# Mutating a minibinder against a bacterial anti-sigma factor antagonist

The target is a bacterial anti-sigma factor antagonist: MEIISSQFKHCDVVKVVGRLDSSTAPALIDQLNKITDENRYKIVMDFSELTFISSAGLRVLISTLKNCKRYNRGELVLASLAPNILSVFDLAGFTVIFKIYPDVLTAVGAF

Starting minibinder: MSDEELEEAFRKKAKKRLKGGKKKDVIKLINEVKKSEHKERFFVIVRMVMKQNKKLQKYLKLAAKIYLSN

The predicted pose of the binder on its target:
Amino acid sequence: MEIISSQFKHCDVVKVVGRLDSSTAPALIDQLNKITDENRYKIVMDFSELTFISSAGLRVLISTLKNCKRYNRGELVLASLAPNILSVFDLAGFTVIFKIYPDVLTAVGAF
Amino acid sequence: MSDEELEEAFRKKAKKRLKGGKKKDVIKLINEVKKSEHKERFFVIVRMVMKQNKKLQKYLKLAAKIYLSN
């Protein structure tokens, strides 16, 4: 798994390449915590090269979403989900929790 | 108790508590989950239980609103 983080004027874009599962989720939460520890709470997850997500990955996203939304400070949004990844979110009933955009540019523009 | 045993025990509890499809039972369970040291694990499980029960699907947004609130 590879994580690529880029800071933009109004948000951060965090790209995840490969698998997000119990063995790789700790690296993602560490990176997201670095962003939120610097008081940045507007985050776009770029899932264009995400190939797999488990319940451990979903838990990281939910925890970070809650942190970002606290005190109306921001939000964690998702972009570029492949159909198989979107199906995992739908099966777990998370499509009503996360704002999901077709691409990163659209998600960034919504901030 | 292993993480798998903990999750299975909670899944059985959630299925039993929510069997009747009642809004108030969803609200009560989510508020308990928010206070748990295992809140993220349990929240994911509650959502999967709710998604698999057609009577509960209409409460998925409510449950998320409660979980994400302070």
């Amino acid at each position: 798994m590879e994580i690529i983080s880029s800071q933009f004027k109004h948000c951060d874009v965090v790209k995840v390449v490969g698998r997000l599962d119990s063995s790789t989720a700790p690296a993602l939460i560490d990176q997201l915590n670095k962003i939120t520890d610097e008081n940045r709470y507007k985050i776009v997850m770029d899932f264009s090269e995400l190939t797999f997500i488990s319940s451990a990955g979903l838990r990281v996203l939910i925890s970070t979403l809650k942190n970002c939304k606290r005190y109306n400070r921001g939000e964690l949004v998702l972009a570029s989900l492949a159909p198989n990844i979107l199906s995992v979110f739908d099966l777990a009933g998370f499509t009503v929790i996360f704002k999901i955009y077709p691409d990163v540019l659209t998600a960034v523009g919504a901030f | 108790m292993s993480d798998e045993e903990l999750e299975e025990a909670f899944r059985k509890k959630a299925k039993k508590r929510l069997k009747g499809g009642k809004k108030k039972d969803v609200i009560k369970l989510i508020n308990e989950v928010k206070k748990s040291e295992h809140k993220e694990r349990f929240f994911v499980i509650v959502r999967m239980v709710m998604k698999q029960n057609k009577k509960l699907q209409k409460y998925l947004k409510l449950a998320a609103k409660i979980y994400l609130s302070n």

Every structure and binding outcome described here is a computational prediction, not a measurement.

## R41A+K61R+A64L

R41A+K61R+A64L is disfavored by the calculation relative to the starting design, which remains the parent. In the parent, binder Arg41 lies against the like-charged target Arg59, while binder Lys61 and Ala64 touch target Val96 and Ile97. The variant has no reliable placement, so crowding by the larger leucine is only a guess.

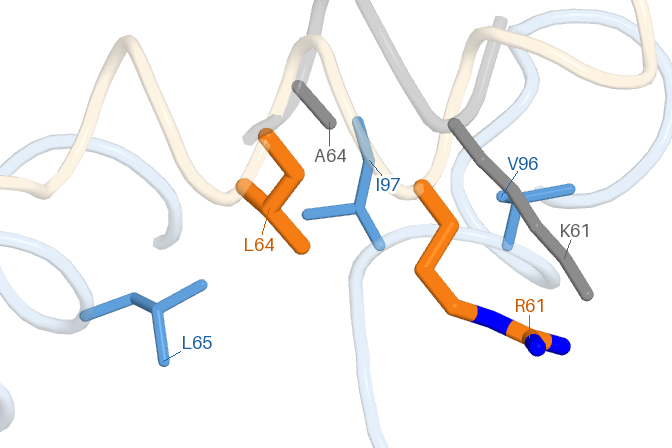
A64L and K61R near target Leu65, Val96 and Ile97, with old side chains gray, new ones orange and target residues blue. These views use one predicted model apiece and draw its polar contacts as dashes; the text follows the consensus of the predictions, so the two can differ.

## K51R+N53S

K51R+N53S is predicted to bind more weakly. Binder Lys51 forms a salt bridge with target Asp90, while binder loop residue Asn53 has no lasting contact. Arginine keeps the charge, but the complex is too uncertain to show what changes.

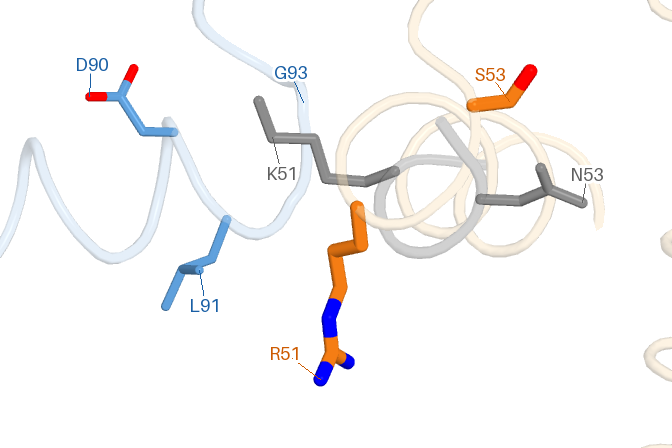
K51R and N53S, shown with target Asp90, Leu91 and Gly93.

## E40K+K51H+N70D

With E40K+K51H+N70D, the modelled interface deteriorates. Binder Glu40 originally rests on target Arg59 and Ser63, and binder Asn70 grazes target Arg70 and Tyr71. No dependable pose emerges; plausibly the new lysine repels Arg59, and the mostly neutral histidine cannot sustain the salt bridge to target Asp90.

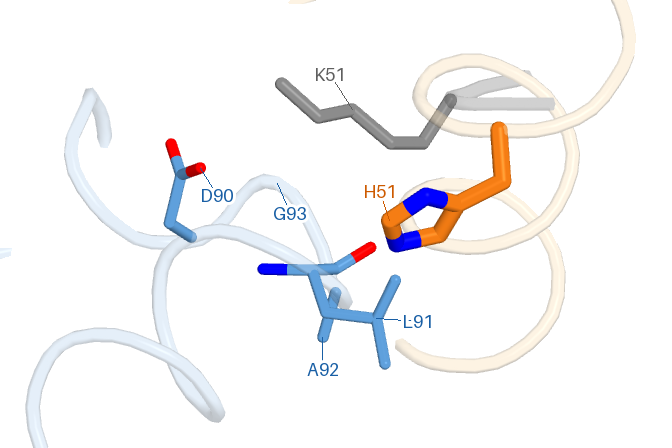
K51H laid onto the parent's pose, near target Asp90, Leu91, Ala92 and Gly93.

## R41H+R47Y+K61Y

R41H+R47Y+K61Y is predicted to be damaging. Binder Arg47 lies across target Phe94 and Ile97 and hydrogen-bonds to the backbone of target Gly93. Rigid rings may fit less readily than the three flexible chains they replace, but the variant's contacts are unresolved.

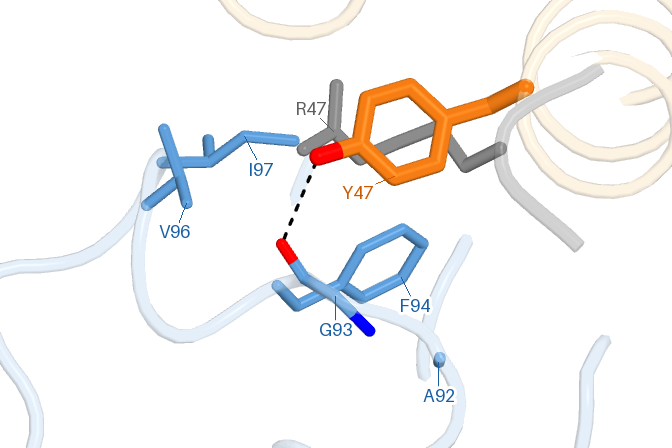
R47Y beside target Gly93, Phe94 and Ile97.

## K51R+Q57R

The calculation disfavors K51R+Q57R. Of the two original binder residues, only Lys51 consistently engages the target, at Asp90. The variant cannot be placed with confidence, and neither mutation can be blamed alone.

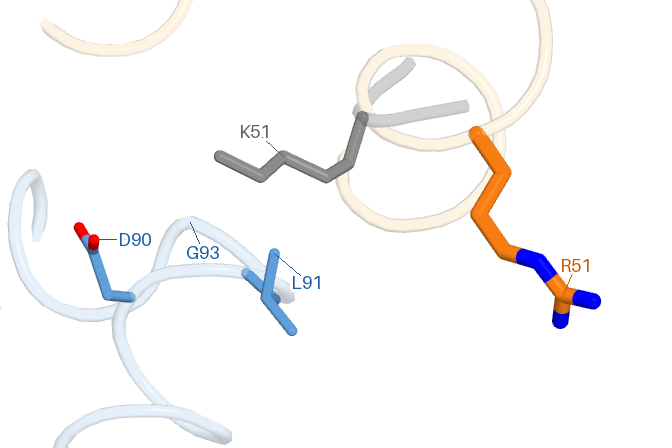
K51R near target Asp90, Leu91 and Gly93.

## D3E+E7D+R47M

D3E+E7D+R47M is predicted to bind far more tightly and becomes the parent. Binder Met47, in helix 3, gives up the hydrogen bond to target Gly93 but stays against target Phe94 and Ile97. A flexible, uncharged chain probably suits this hydrophobic patch better than arginine. Binder Glu3 and Asp7 make no stable contact here, which points toward Met47 without isolating its effect.

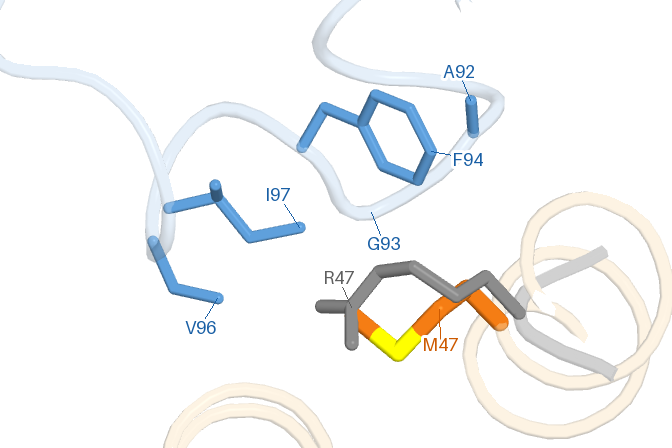
R47M beside target Gly93, Phe94 and Ile97.

## K51H+L68A

K51H+L68A is strongly disfavored by the calculation. In the parent, binder Lys51 pairs with target Asp90, and binder Leu68 nestles against target Leu65 and Lys66. Removing both a charge and nonpolar bulk may be why no convincing binding mode remains.

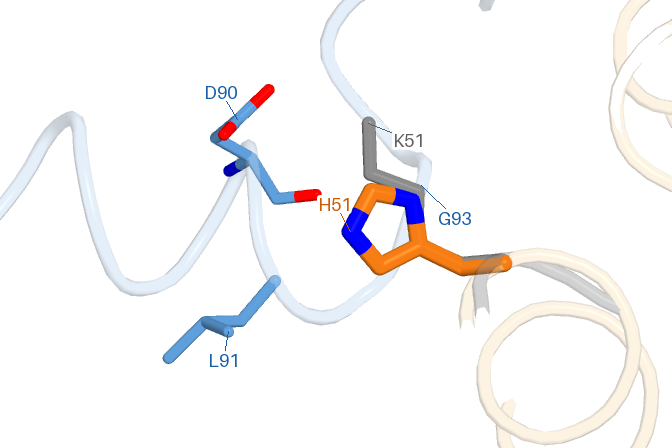
K51H superimposed on the parent's pose, with target Asp90, Leu91 and Gly93.

## I45A+K51R

The modelled interface improves with I45A+K51R, and both mutations are carried forward. Binder Arg51 keeps the salt bridge to target Asp90 and the contact with Gly93, adding a hydrogen bond to the Asp90 backbone and packing against target Leu91. Binder position 45 has no steady contact before or after. In helix 1, binder Glu3 and Asp7 now form salt bridges with target Arg59, and Asp7 hydrogen-bonds to target Ser55.

Arginine's broad charged head can reach several acceptors, which may help. However, K51R also appears in two disfavored variants, so any benefit seems to depend on the surrounding sequence.

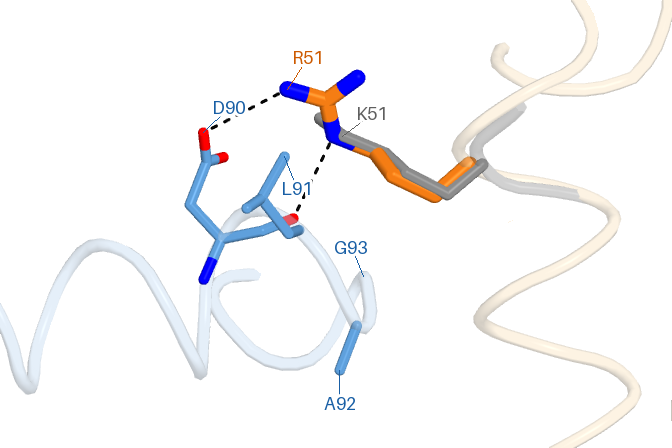
K51R with target Asp90, Leu91, Ala92 and Gly93.

## L60M+S69A

Weaker binding is predicted for L60M+S69A. Binder residue 60 shifts from target Val96 to Gly93, which offers no side chain to pack against, while binder residue 69 still only skims target Lys66. Binder Phe43 also leaves target Phe94, and binder Gln52 loses its hydrogen bond to the backbone of target Leu91, suggesting a wider shift.

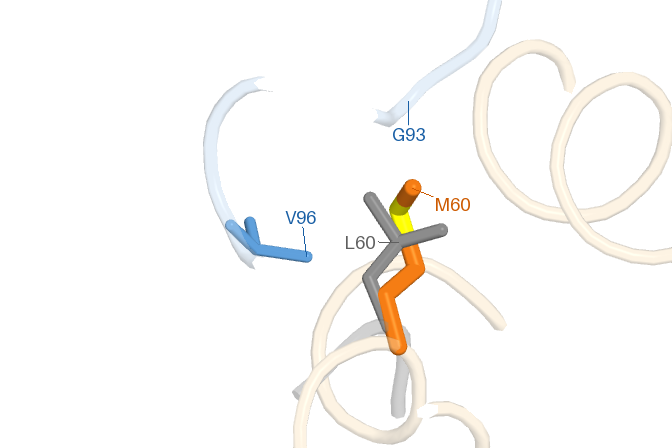
L60M near target Gly93 and Val96.

## L68H+N70R

L68H+N70R is predicted to be severely damaging. Polar histidine replaces the binder leucine that rests on target Leu65 and Lys66, and the new arginine could bring positive charge near target Arg70. Either might be costly, though the pose is too uncertain to tell.

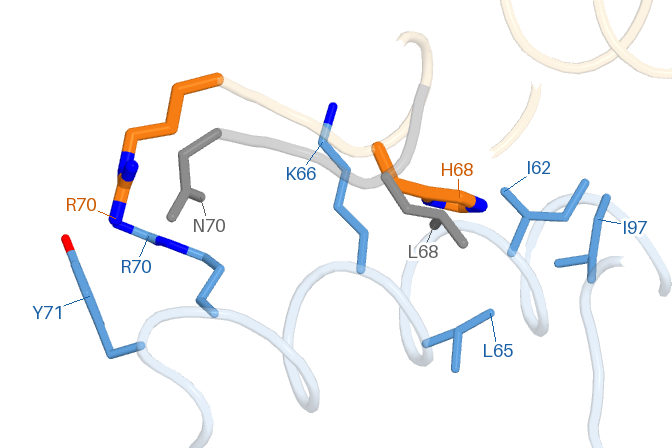
L68H and N70R near target Leu65, Lys66, Arg70 and Tyr71.

## Q52E+Y67F+N70I

The modelled interface deteriorates sharply with Q52E+Y67F+N70I. Binder Glu52 lacks glutamine's amide donor and loses the hydrogen bond to target Leu91. Binder Phe67 still touches target Ile62, but the backbone hydrogen bond to target Lys66 disappears. New packing of binder Ile70 against target Arg70 and Tyr71 apparently does not compensate.

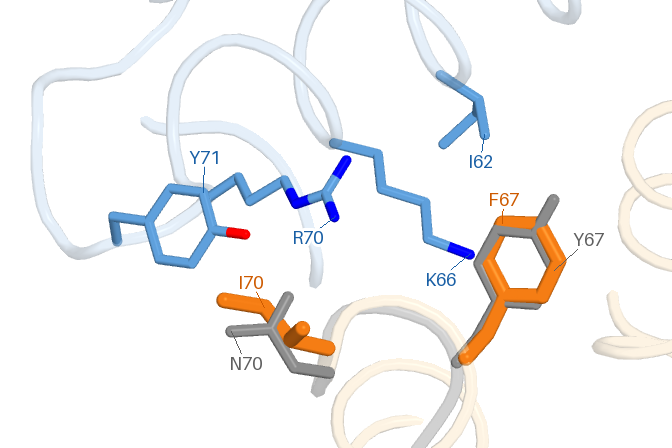
Y67F and N70I with target Ile62, Lys66, Arg70 and Tyr71.

## K34Q+R41Q+L68Y

K34Q+R41Q+L68Y is predicted to bind much more weakly. The local contacts do not explain this: binder Gln41 removes a like charge beside target Arg59, binder Tyr68 adds contacts with target Ile62 and Ile97, and binder residue 34 stays marginal. The cost may lie farther away, where binder Asp7 loses target Ser55 and Arg59.

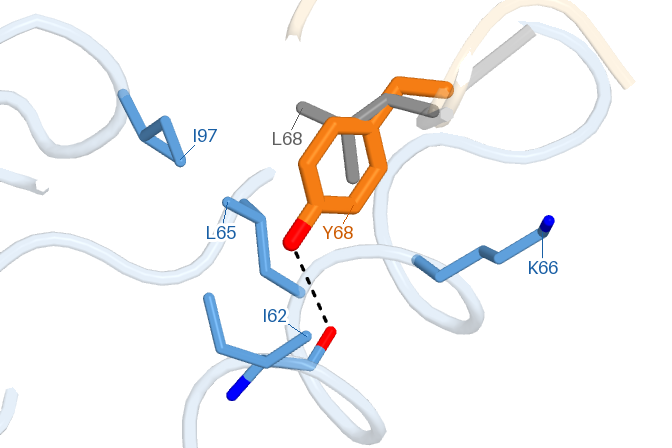
L68Y among target Ile62, Leu65, Lys66 and Ile97.

## M47L+Q52F

The calculation heavily disfavors M47L+Q52F. Binder Leu47 still meets target Phe94 and Ile97, while binder Phe52 touches target Leu91 without the former hydrogen bond. Binder Phe43, Arg51 and Ala64 lose contact with target Phe94, Leu91 and Ile97, respectively, so the new shapes may unseat their neighbors.

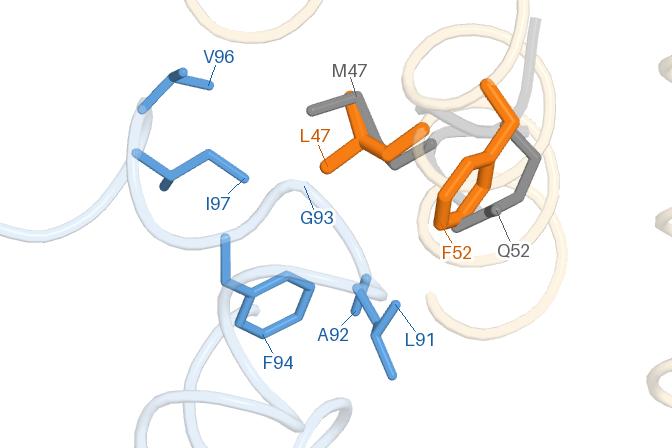
M47L and Q52F near target Leu91, Phe94 and Ile97.

## E3Q+D7E

E3Q+D7E is predicted to be damaging. Neutral binder Gln3 cannot keep the salt bridge to target Arg59. Binder Glu7 keeps its own but loses the hydrogen bond to target Ser55, and binder Glu40 leaves target Ser63. Both charge and reach may matter here.

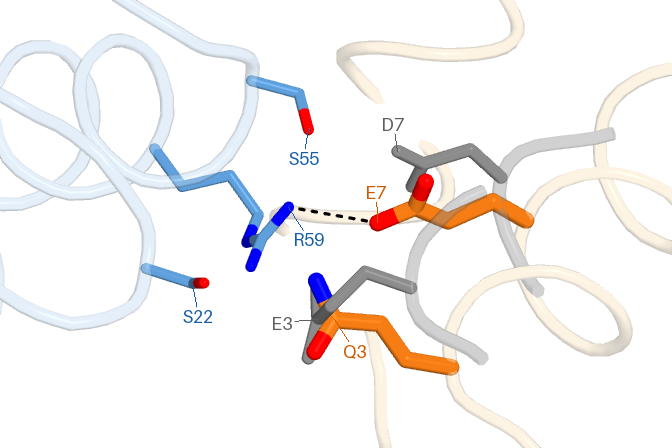
D7E and E3Q with target Ser22, Ser55 and Arg59.

## D7E+M50L+R51K

With D7E+M50L+R51K, the modelled interface deteriorates. This time binder Glu7 retains both target Ser55 and Arg59, and binder position 50 remains without a steady partner. Binder Lys51 keeps the salt bridge to target Asp90 but loses the backbone hydrogen bond and the contact with target Leu91, a plausible cause.

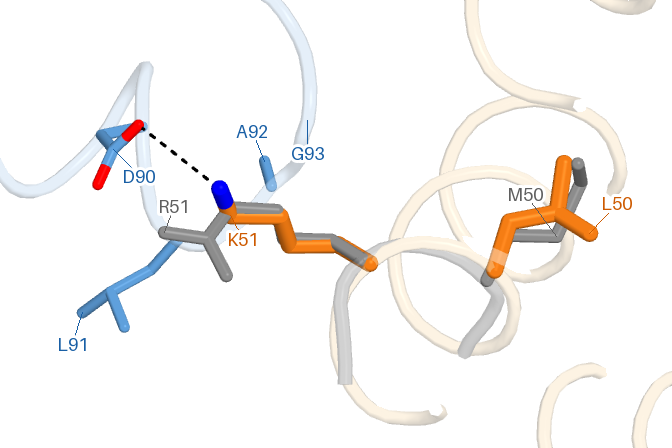
R51K and M50L, shown with target Asp90, Leu91, Ala92 and Gly93.

## D7P+K34E

D7P+K34E is disfavored by the calculation. Binder Pro7 loses target Ser55 and Arg59 and may distort helix 1, while binder Glu40 slips off target Ser63. A new salt bridge from binder Glu34 to target Lys66 seems insufficient to offset this.

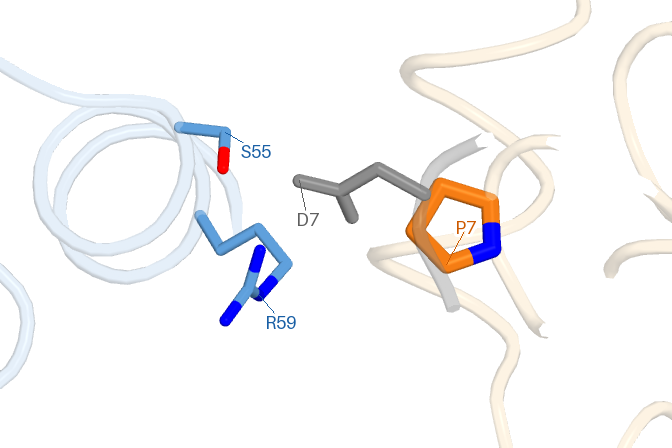
D7P near target Ser55 and Arg59.

## E3Y+K61G+L68I

Much weaker binding is predicted for E3Y+K61G+L68I. Binder Tyr3 loses target Arg59, and binder Asp7 also releases Arg59 and Ser55. Binder Gly61 hardly reaches target Val96 and may loosen helix 4. Binder Ile68 keeps target Leu65 and Lys66 and adds Lys69, so the losses appear to lie elsewhere.

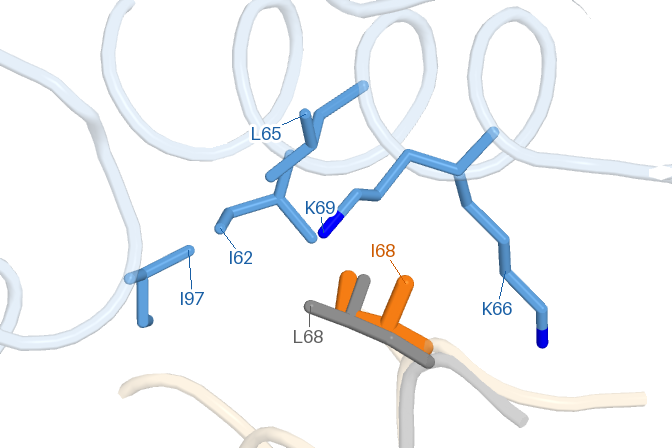
L68I among target Ile62, Leu65, Lys66, Lys69 and Ile97.

## The resulting design

The best design carries D3E+E7D+I45A+R47M+K51R. Its interface is modelled with confidence, and it is predicted to bind far more tightly than the start.

Final sequence: MSEEELDEAFRKKAKKRLKGGKKKDVIKLINEVKKSEHKERFFVAVMMVMRQNKKLQKYLKLAAKIYLSN

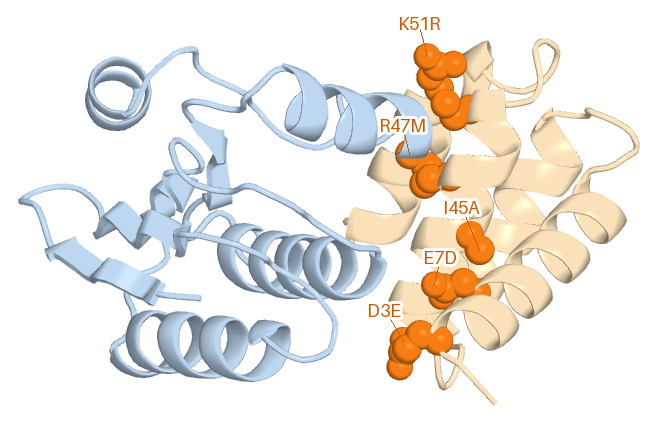
The final complex, with the target pale blue, the binder pale orange and side chains that differ from the start as orange spheres.

## What this target wants from a binder

The predictions favor nonpolar cover for target Ile62, Leu65, Ala92, Phe94, Val96 and Ile97. The binder supplies it through Phe43, Val44, Met47 and Met48 in helix 3, and Leu60, Ala64, Tyr67, Leu68 and the long Lys61 side chain in helix 4.

Around this patch, they favor specific polar partners: binder Arg51 for target Asp90, a hydrogen-bond donor such as binder Gln52 for the backbone of target Leu91, and acidic binder Glu3 and Asp7 for target Arg59, with Asp7 also reaching target Ser55.

The calculations argue against removing those acids, placing histidine at binder position 51, losing the donor at 52 or replacing Leu68. New contacts often fail to make up for established ones lost elsewhere. Since every variant combines mutations, these preferences for single positions remain inferences.